# Side-chain changes in an antibody against a rodent UPAR/Ly6 protein

The target is a UPAR/Ly6 domain-containing protein from Muroidea: MGLGNLPTLLQLSLCRVHALTCFKCARLNSERICEKEESCCKANPGEKCASLLVLEGGKVKFGVQRCANICFNGIVKNGNKTMKMNCCNDKSYCNSL

The starting antibody Fv has these heavy and light variable domains: VH: QVQLVQSGAEVKKPGSSVKVSCKASGGTDKYYLVSWVRQAPGQGLEYLGWIIPIFDFEKYNEKFKGRVTITADKSTSTAYMELSSLRSEDTAVYYCARYNFLATPKEVGSYWGQGTMVTVSS VL: DVVMTQSPLSLPVTLGQPASISCRSSQSLVDSNGFAYLYWFQQRPGQSPRRLIYKVSNRDSGVPDRFSGSGSGTDFTLKISRVEAEDVGVYYCMQWSHEPMTFGQGTKLEIK

Folding the sequences together gives this model.
Amino acid sequence: MGLGNLPTLLQLSLCRVHALTCFKCARLNSERICEKEESCCKANPGEKCASLLVLEGGKVKFGVQRCANICFNGIVKNGNKTMKMNCCNDKSYCNSL
Amino acid sequence: QVQLVQSGAEVKKPGSSVKVSCKASGGTDKYYLVSWVRQAPGQGLEYLGWIIPIFDFEKYNEKFKGRVTITADKSTSTAYMELSSLRSEDTAVYYCARYNFLATPKEVGSYWGQGTMVTVSS
Amino acid sequence: DVVMTQSPLSLPVTLGQPASISCRSSQSLVDSNGFAYLYWFQQRPGQSPRRLIYKVSNRDSGVPDRFSGSGSGTDFTLKISRVEAEDVGVYYCMQWSHEPMTFGQGTKLEIK
């Protein structure tokens, strides 16, 4: 599913005409490489492309990418833990990490 | 379906603290937020803060800065809100509410506990 | 904080007639993509609040279609096309386009 999860240039052109498309990854590792469920998702109306990183001691612990209709942009800290969330809908695949 | 059950009513003296629990049953989502809202007798709703248990993150309404502590225990699916230095104006019903963030339409839901009456009186 | 102002604060309605509740925000709730995080809640007497509408106009599961939400910018409306006895309670708008979440004062709907 590696190359099969990245749309071709033609497929990307057709998707942009009809729908916002986002990266989907259930677990990004400390090197920001997807380890689980790498794919894409088509955003329904009202959904955005979302990405989230969790850091501890300045090091990435894991990340998540998905389509979502509720998310926010920001950085939130709790002790040595940091959560960075990004929500975007300005272009397909805007939730890269 | 998620059900939220809160701890029972409490009567407290001014200057003391109260800790209200909110236990969830059901549901399989891991990206959820628990918020705390209160309602003084005959009054409207007032937001206290929230926590995202999987990340042990919290954010508070600045109005309660220094008096509110929100925590969670993932192993028991229980969130807690502690309000310190109680005053008579803190007399209210305290609600927990849970909803998913990073949600798709199928995952959109809002669940409220039954409320916990906290009475602050001398 | 974003101030949410509801009107009316008290709304007596004849059974079977329409009802309309206004909610105005001190700041625009609409993001650059036209979406707003404006919600409506119903609190029946003696019960916890219940969400009716999310993101301006979307009904939650199990909410009757006589409830509808609309609006944009700073002005939002909840409408009940035909009020039923079970609709008695207090209605709140709430915004989460800006931190912190803030509620309107509430509108008490009652049958006259």
């Amino acid at each position: 599913m590696g190359l099969g999860n990245l749309p071709t240039l033609l497929q990307l052109s057709l998707c942009r005409v009809h729908a916002l498309t986002c990266f989907k990854c259930a677990r990004l590792n400390s090197e920001r490489i997807c380890e689980k469920e790498e794919s894409c998702c088509k955003a329904n109306p009202g959904e955005k492309c979302a990405s989230l990183l969790v850091l501890e001691g300045g090091k990435v612990k894991f990340g998540v990418q998905r389509c979502a209709n509720i998310c926010f942009n920001g950085i939130v800290k709790n002790g040595n833990k940091t959560m960075k969330m990004n929500c975007c809908n300005d272009k397909s695949y805007c939730n890269s990490l | 379906q998620v059900q939220l059950v809160q701890s029972g009513a409490e009567v407290k003296k001014p200057g003391s603290s109260v800790k209200v629990s909110c236990k969830a049953s059901g549901g399989t989502d891991k990206y959820y937020l628990v918020s705390w809202v209160r309602q003084a007798p005959g009054q409207g709703l007032e937001y206290l803060g929230w926590i995202i248990p999987i990340f042990d993150f919290e954010k508070y309404n600045e109005k309660f800065k220094g008096r509110v502590t929100i925590t969670a225990d993932k192993s028991t699916s229980t969130a807690y809100m502690e309000l310190s230095s109680l005053r008579s104006e803190d007399t209210a019903v305290y609600y927990c509410a849970r909803y998913n963030f990073l949600a798709t339409p199928k995952e959109v839901g809002s669940y409220w506990g039954q409320g916990t009456m906290v009475t602050v009186s001398s | 904080d974003v101030v949410m102002t509801q009107s009316p604060l008290s709304l007596p309605v004849t059974l079977g007639q329409p009802a309309s509740i206004s909610c105005r925000s001190s700041q625009s709730l609409v993001d650059s993509n036209g979406f707003a995080y404006l919600y409506w809640f119903q609190q029946r007497p003696g019960q916890s609040p219940r969400r009716l509408i999310y993101k301006v106009s979307n009904r939650d599961s199990g909410v009757p279609d006589r409830f509808s939400g609309s609006g944009s910018g700073t002005d939002f409306t909840l409408k009940i096309s035909r009020v039923e006895a079970e609709d008695v309670g207090v209605y709140y708008c709430m915004q989460w386009s800006h931190e912190p979440m803030t509620f309107g004062q509430g509108t008490k709907l009652e049958i006259k």

The site combines a largely hydrophobic strand surface with neighboring loops. Heavy I52, F55 and F57 in CDR-H2 gather around target M83. In CDR-H3, heavy F101 rests on target M85, heavy L102 and A103 form backbone hydrogen bonds with target I70 and N69, and heavy E107 makes a salt bridge with target R66.

Numbering is sequential along each chain, and each variant is compared with its parent, the best design so far. All structures and binding effects are computed, with no experimental measurements behind them.

## Heavy F55->Y and light N33->L

Heavy F55->Y with light N33->L leaves predicted affinity about the same, so the parent stays. The more polar tyrosine keeps target L52 and F62 but loses V54 and M83. In CDR-L1, leucine reaches target C87 and C88, where asparagine has no steady partner.

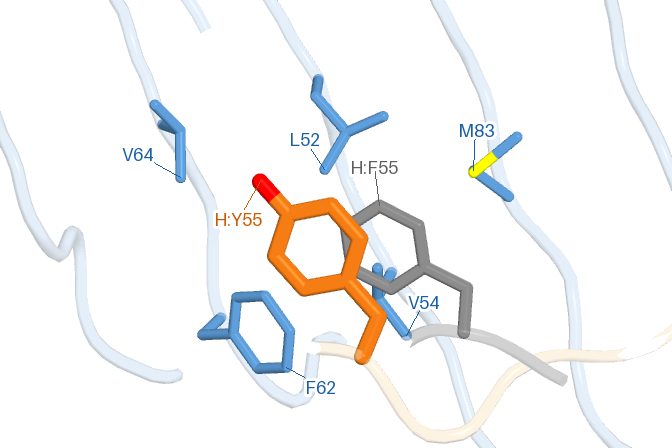
Heavy F55->Y, with the old side chain gray, the new one orange, and target L52, V54, F62, V64 and M83 blue. Here and below, any dashes link polar atoms that lie close in one sampled model; the text goes by what most predictions agree on, which may be fewer bonds.

## Heavy F55->M

Predicted affinity holds level with heavy F55->M, which is not kept. The flexible methionine retains target M83 and trades L52, V54 and F62 for K81 and T82. An aromatic ring appears dispensable here.

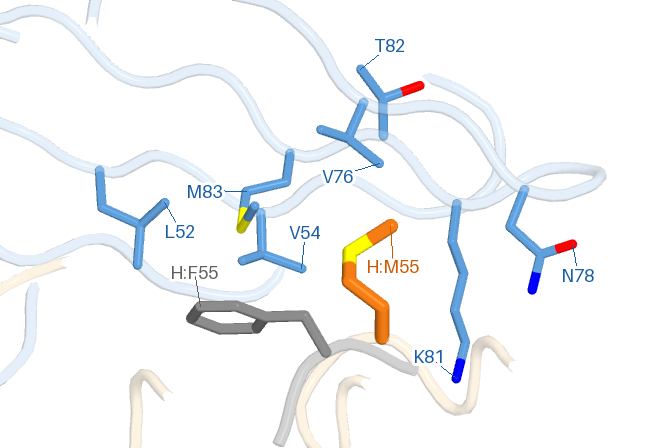
Heavy F55->M among target L52, V54, K81, T82 and M83.

## Light D31->S and W96->F

Light D31->S and W96->F together increase predicted affinity, making this variant the parent. Neither old residue has a steady target contact. Serine has none either, and the CDR-L3 phenylalanine only grazes target F72, so local contacts do not explain the gain. Elsewhere, heavy Y31 meets target R66 and heavy E58 hydrogen-bonds to target N78, suggesting an indirect effect.

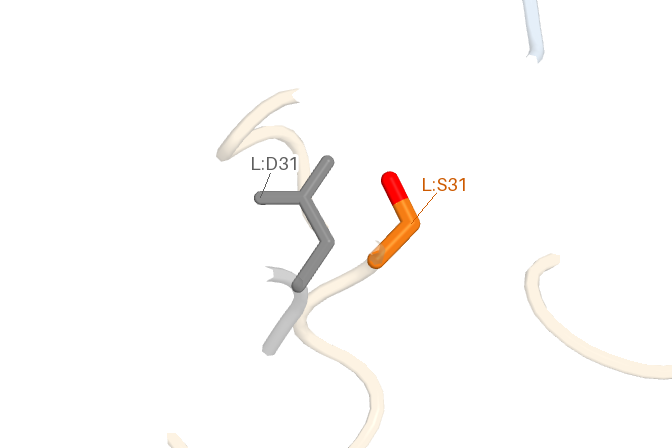
Light D31->S, with the old binder overlaid on the new pose.

## Heavy F55->Y and F101->M

With heavy F55->Y and F101->M, predicted affinity is lower, and the parent stands. Tyrosine gives up target V54, V64 and M83. Methionine loses the ring's contact with target M85 and merely brushes I70 and F72. Since the tyrosine is tolerated in an earlier pairing, losing heavy F101 is the likelier cause.

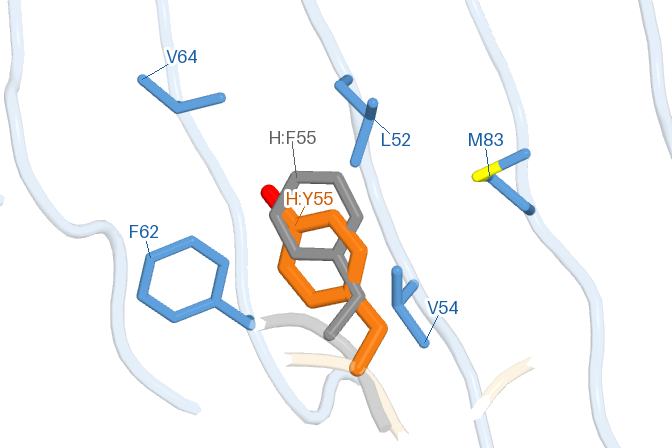
Heavy F55->Y beside target L52, V54, F62, V64 and M83.

## Heavy D56->K and A103->Y

Heavy D56->K plus A103->Y is far less likely to bind, by the model, and is set aside. In the parent, the backbone of heavy D56 hydrogen-bonds to target K81, and that of heavy A103 to target N69 and I70. The variant cannot be placed reliably, so its contacts are unknown. Tyrosine may be too bulky for such a close backbone pairing.

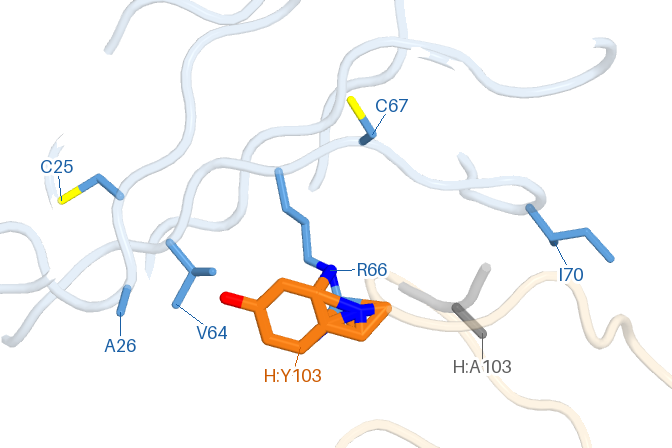
Heavy A103->Y with target V64, R66, C67 and I70.

## Heavy F57->T and A103->N

Predicted affinity decreases with heavy F57->T and A103->N, and neither is kept. Phenylalanine spans target V76, K77, K81, T82 and M83, whereas the small threonine reaches only N78, with a hydrogen bond. Asparagine bonds to target I70 but loses the backbone link to N69. Either loss could matter.

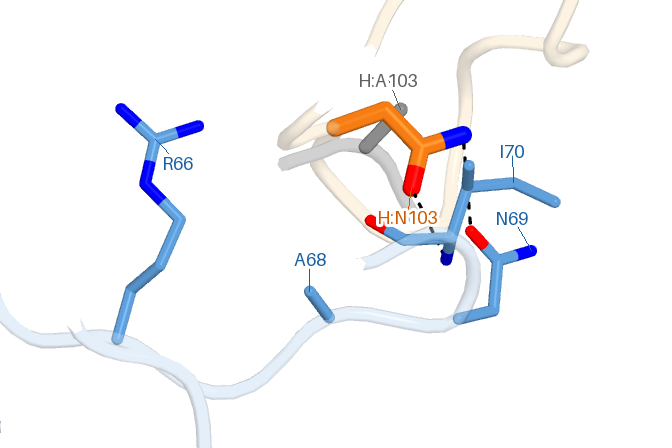
Heavy A103->N near target R66, A68, N69 and I70.

## Heavy Y31->S and E107->Y

Combining heavy Y31->S with E107->Y lowers predicted affinity sharply, leaving the parent in place. Heavy Y31, in CDR-H1, lies against target V64 and R66, while heavy E107 pairs with that arginine's charge. No dependable pose emerges for the variant, plausibly because the arginine loses its aromatic and acidic partners at once.

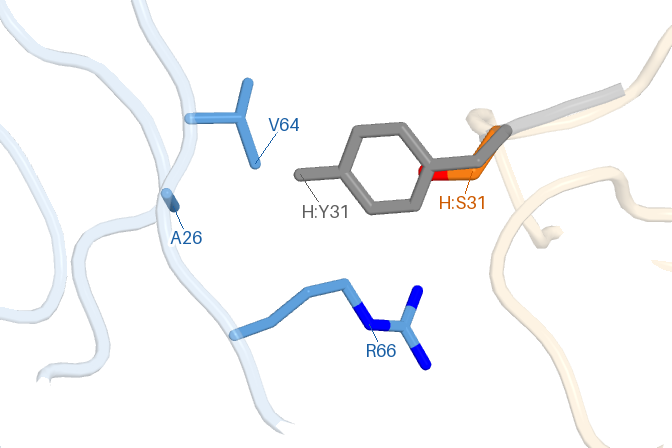
Heavy Y31->S with target A26, V64 and R66.

## Heavy D56->R and P105->A

Heavy D56->R and P105->A make little difference to predicted affinity and are not carried forward. The backbone hydrogen bond at heavy 56 moves from target K81 to N78. Alanine keeps proline's contact with target N69 and adds a backbone bond to E47. Tolerance of a positive residue at heavy 56 points toward heavy A103->Y as the problem in the earlier lysine variant.

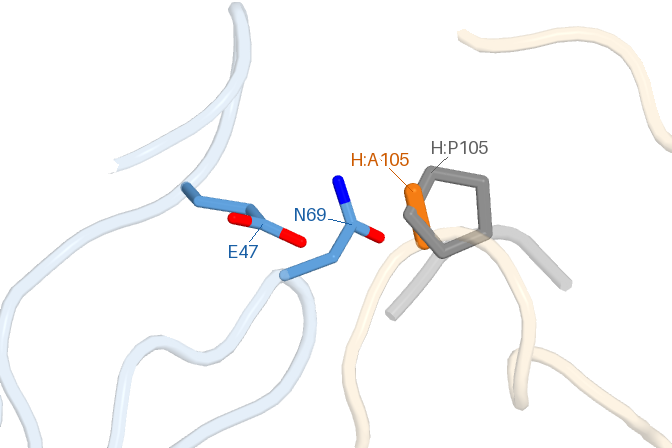
Heavy P105->A next to target E47 and N69.

## Heavy E58->D and light N33->D

Predicted affinity is lower for heavy E58->D with light N33->D, so the parent remains. The shorter acid in CDR-H2 keeps a side-chain hydrogen bond to target N78 but loses its backbone bond there and the salt bridge with K81. Light D33 preserves asparagine's contacts with target K48 and C87, which suggests the cost lies in the heavy chain.

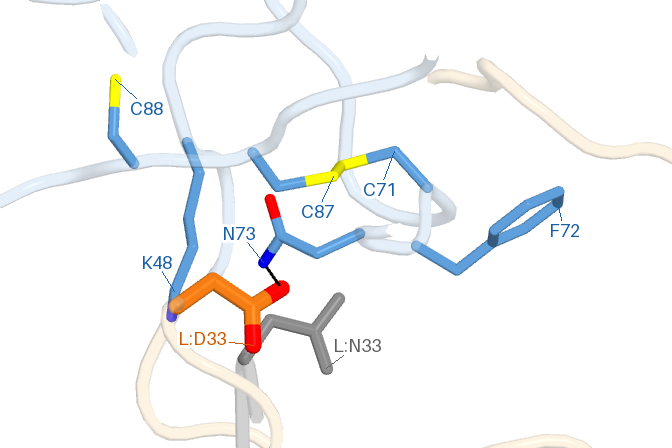
Light N33->D among target K48, N73, C87 and C88.

## Heavy E58->D and light S31->D

Pairing heavy E58->D with light S31->D decreases predicted affinity, and both are dropped. Heavy D58 retains the hydrogen bonding to target N78 this time, yet again misses K81. Light D31 skims target F72 and N73, where serine has no steady contact. The recurring loss of the salt bridge suggests that glutamate's length matters, though the light change may contribute.

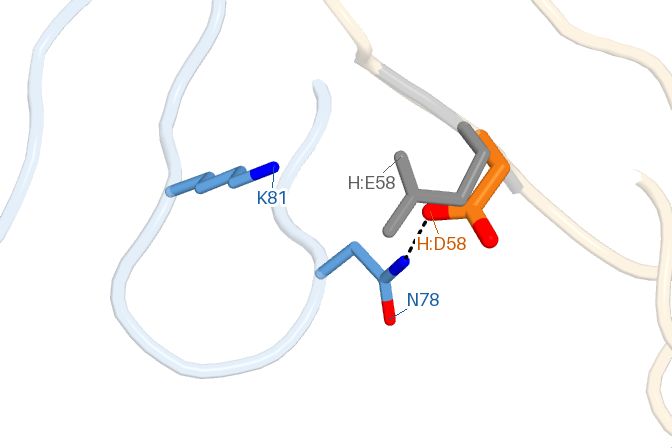
Heavy E58->D with target N78 and K81.

## Heavy E58->F and F101->E

Heavy E58->F with F101->E gives much lower predicted affinity and is discarded. Heavy F58 keeps only the backbone bond to target N78. Heavy E101 exchanges hydrophobic contact with target M85 for a salt bridge to R66, while heavy A103 loses its backbone pairing with target N69 and I70. A new charge pair apparently cannot offset these losses.

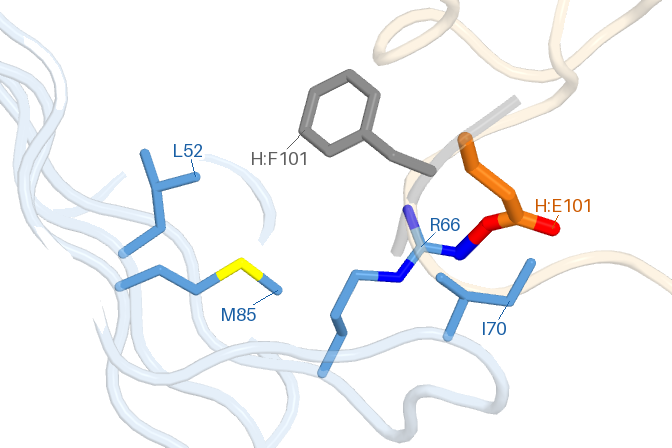
Heavy F101->E amid target L52, R66, I70 and M85.

## Light F35->D

Predicted affinity increases with light F35->D, and this variant becomes the parent. The CDR-L1 phenylalanine leans against target K48, whereas aspartate forms a salt bridge with it. Because the change comes alone, it earns the credit, probably by complementing the lysine's positive charge.

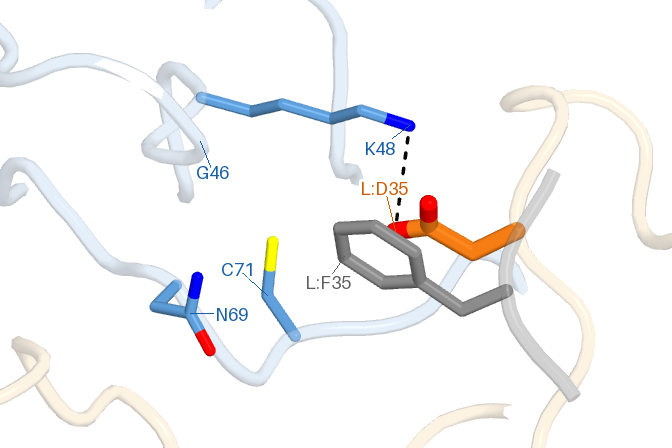
Light F35->D beside target G46, K48, N69 and C71.

## Heavy I52->Y and A103->V

The variant with heavy I52->Y and A103->V is less likely to bind, by the model, and is not adopted. Tyrosine keeps isoleucine's contact with target M83. Valine touches target I70 but loses the backbone hydrogen bond to it, perhaps because its branched side chain hinders close approach.

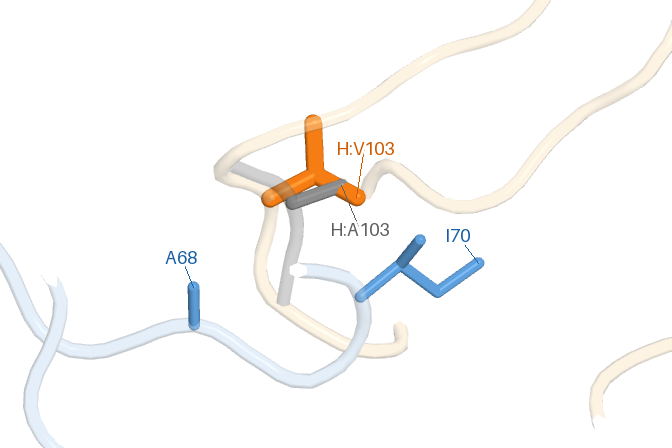
Heavy A103->V near target A68 and I70.

## Heavy N100->G and light N33->V

With heavy N100->G and light N33->V, predicted affinity is higher, and both pass into the parent. Valine lies against target K48, C87 and C88, giving up asparagine's backbone bond to K48 and contact with N73. Heavy 100 hardly reaches target I70 as either residue. Nearby, however, heavy F101 gains target F72 and M83, and heavy L102 gains target A50. Glycine may let CDR-H3 settle more closely.

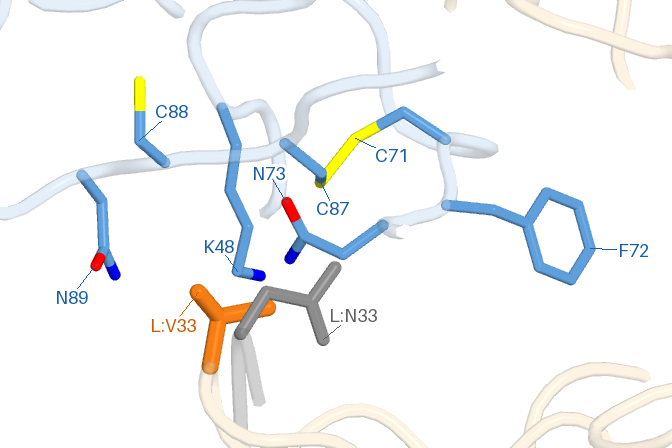
Light N33->V among target K48, N73, C87 and C88.

## Light V33->N

The reversal light V33->N leaves predicted affinity essentially unchanged, so the parent keeps valine. Asparagine recovers the backbone bond to target K48 and touches K48 and C87, but not C88. This implies that heavy N100->G supplies most of the preceding gain.

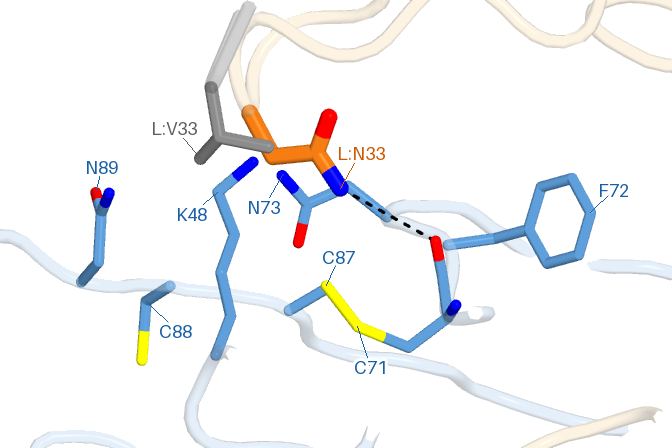
Light V33->N among target K48, N73, C87 and C88.

## The best design

The top-ranked design of the series is: VH: QVQLVQSGAEVKKPGSSVKVSCKASGGTDKYYLVSWVRQAPGQGLEYLGWIIPIFDFEKYNEKFKGRVTITADKSTSTAYMELSSLRSEDTAVYYCARYGFLATPKEVGSYWGQGTMVTVSS VL: DVVMTQSPLSLPVTLGQPASISCRSSQSLVSSVGDAYLYWFQQRPGQSPRRLIYKVSNRDSGVPDRFSGSGSGTDFTLKISRVEAEDVGVYYCMQFSHEPMTFGQGTKLEIK

It carries heavy N100->G and light D31->S, N33->V, F35->D and W96->F. Its predicted affinity is far higher than that of the start, and its interface is modelled with confidence.

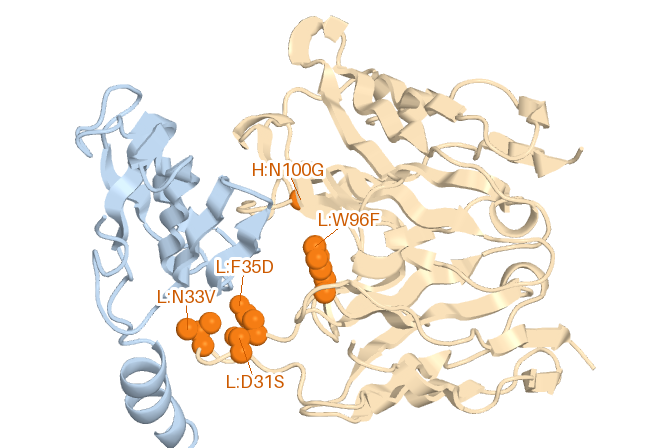
The final complex, with the target pale blue, the binder pale orange and side chains that differ from the start as orange spheres.

## What this target wants from a binder

The predictions favor a hydrophobic center, with phenylalanines at heavy 57 and 101 and leucine at heavy 102 covering target L52, V76, M83 and M85. Around it they favor acids that reach the target's basic residues: heavy E58 for K81, heavy E107 for R66 and light D35 for K48. Heavy Y31 adds an aromatic partner for target R66.

In CDR-H3, they favor glycine at heavy 100 and alanine at heavy 103, whose backbone pairs with target N69 and I70. Light S31 and F96 are favored as a pair despite little direct contact, while heavy 55, 56 and 105 and light 33 accept some variation.

The changes to avoid are enlarging heavy 103, shortening or neutralizing heavy E58, replacing the rings at heavy 57 or 101, and stripping target R66 of its partners. Each of these cautions is inferred from paired changes, so the individual predicted costs remain uncertain.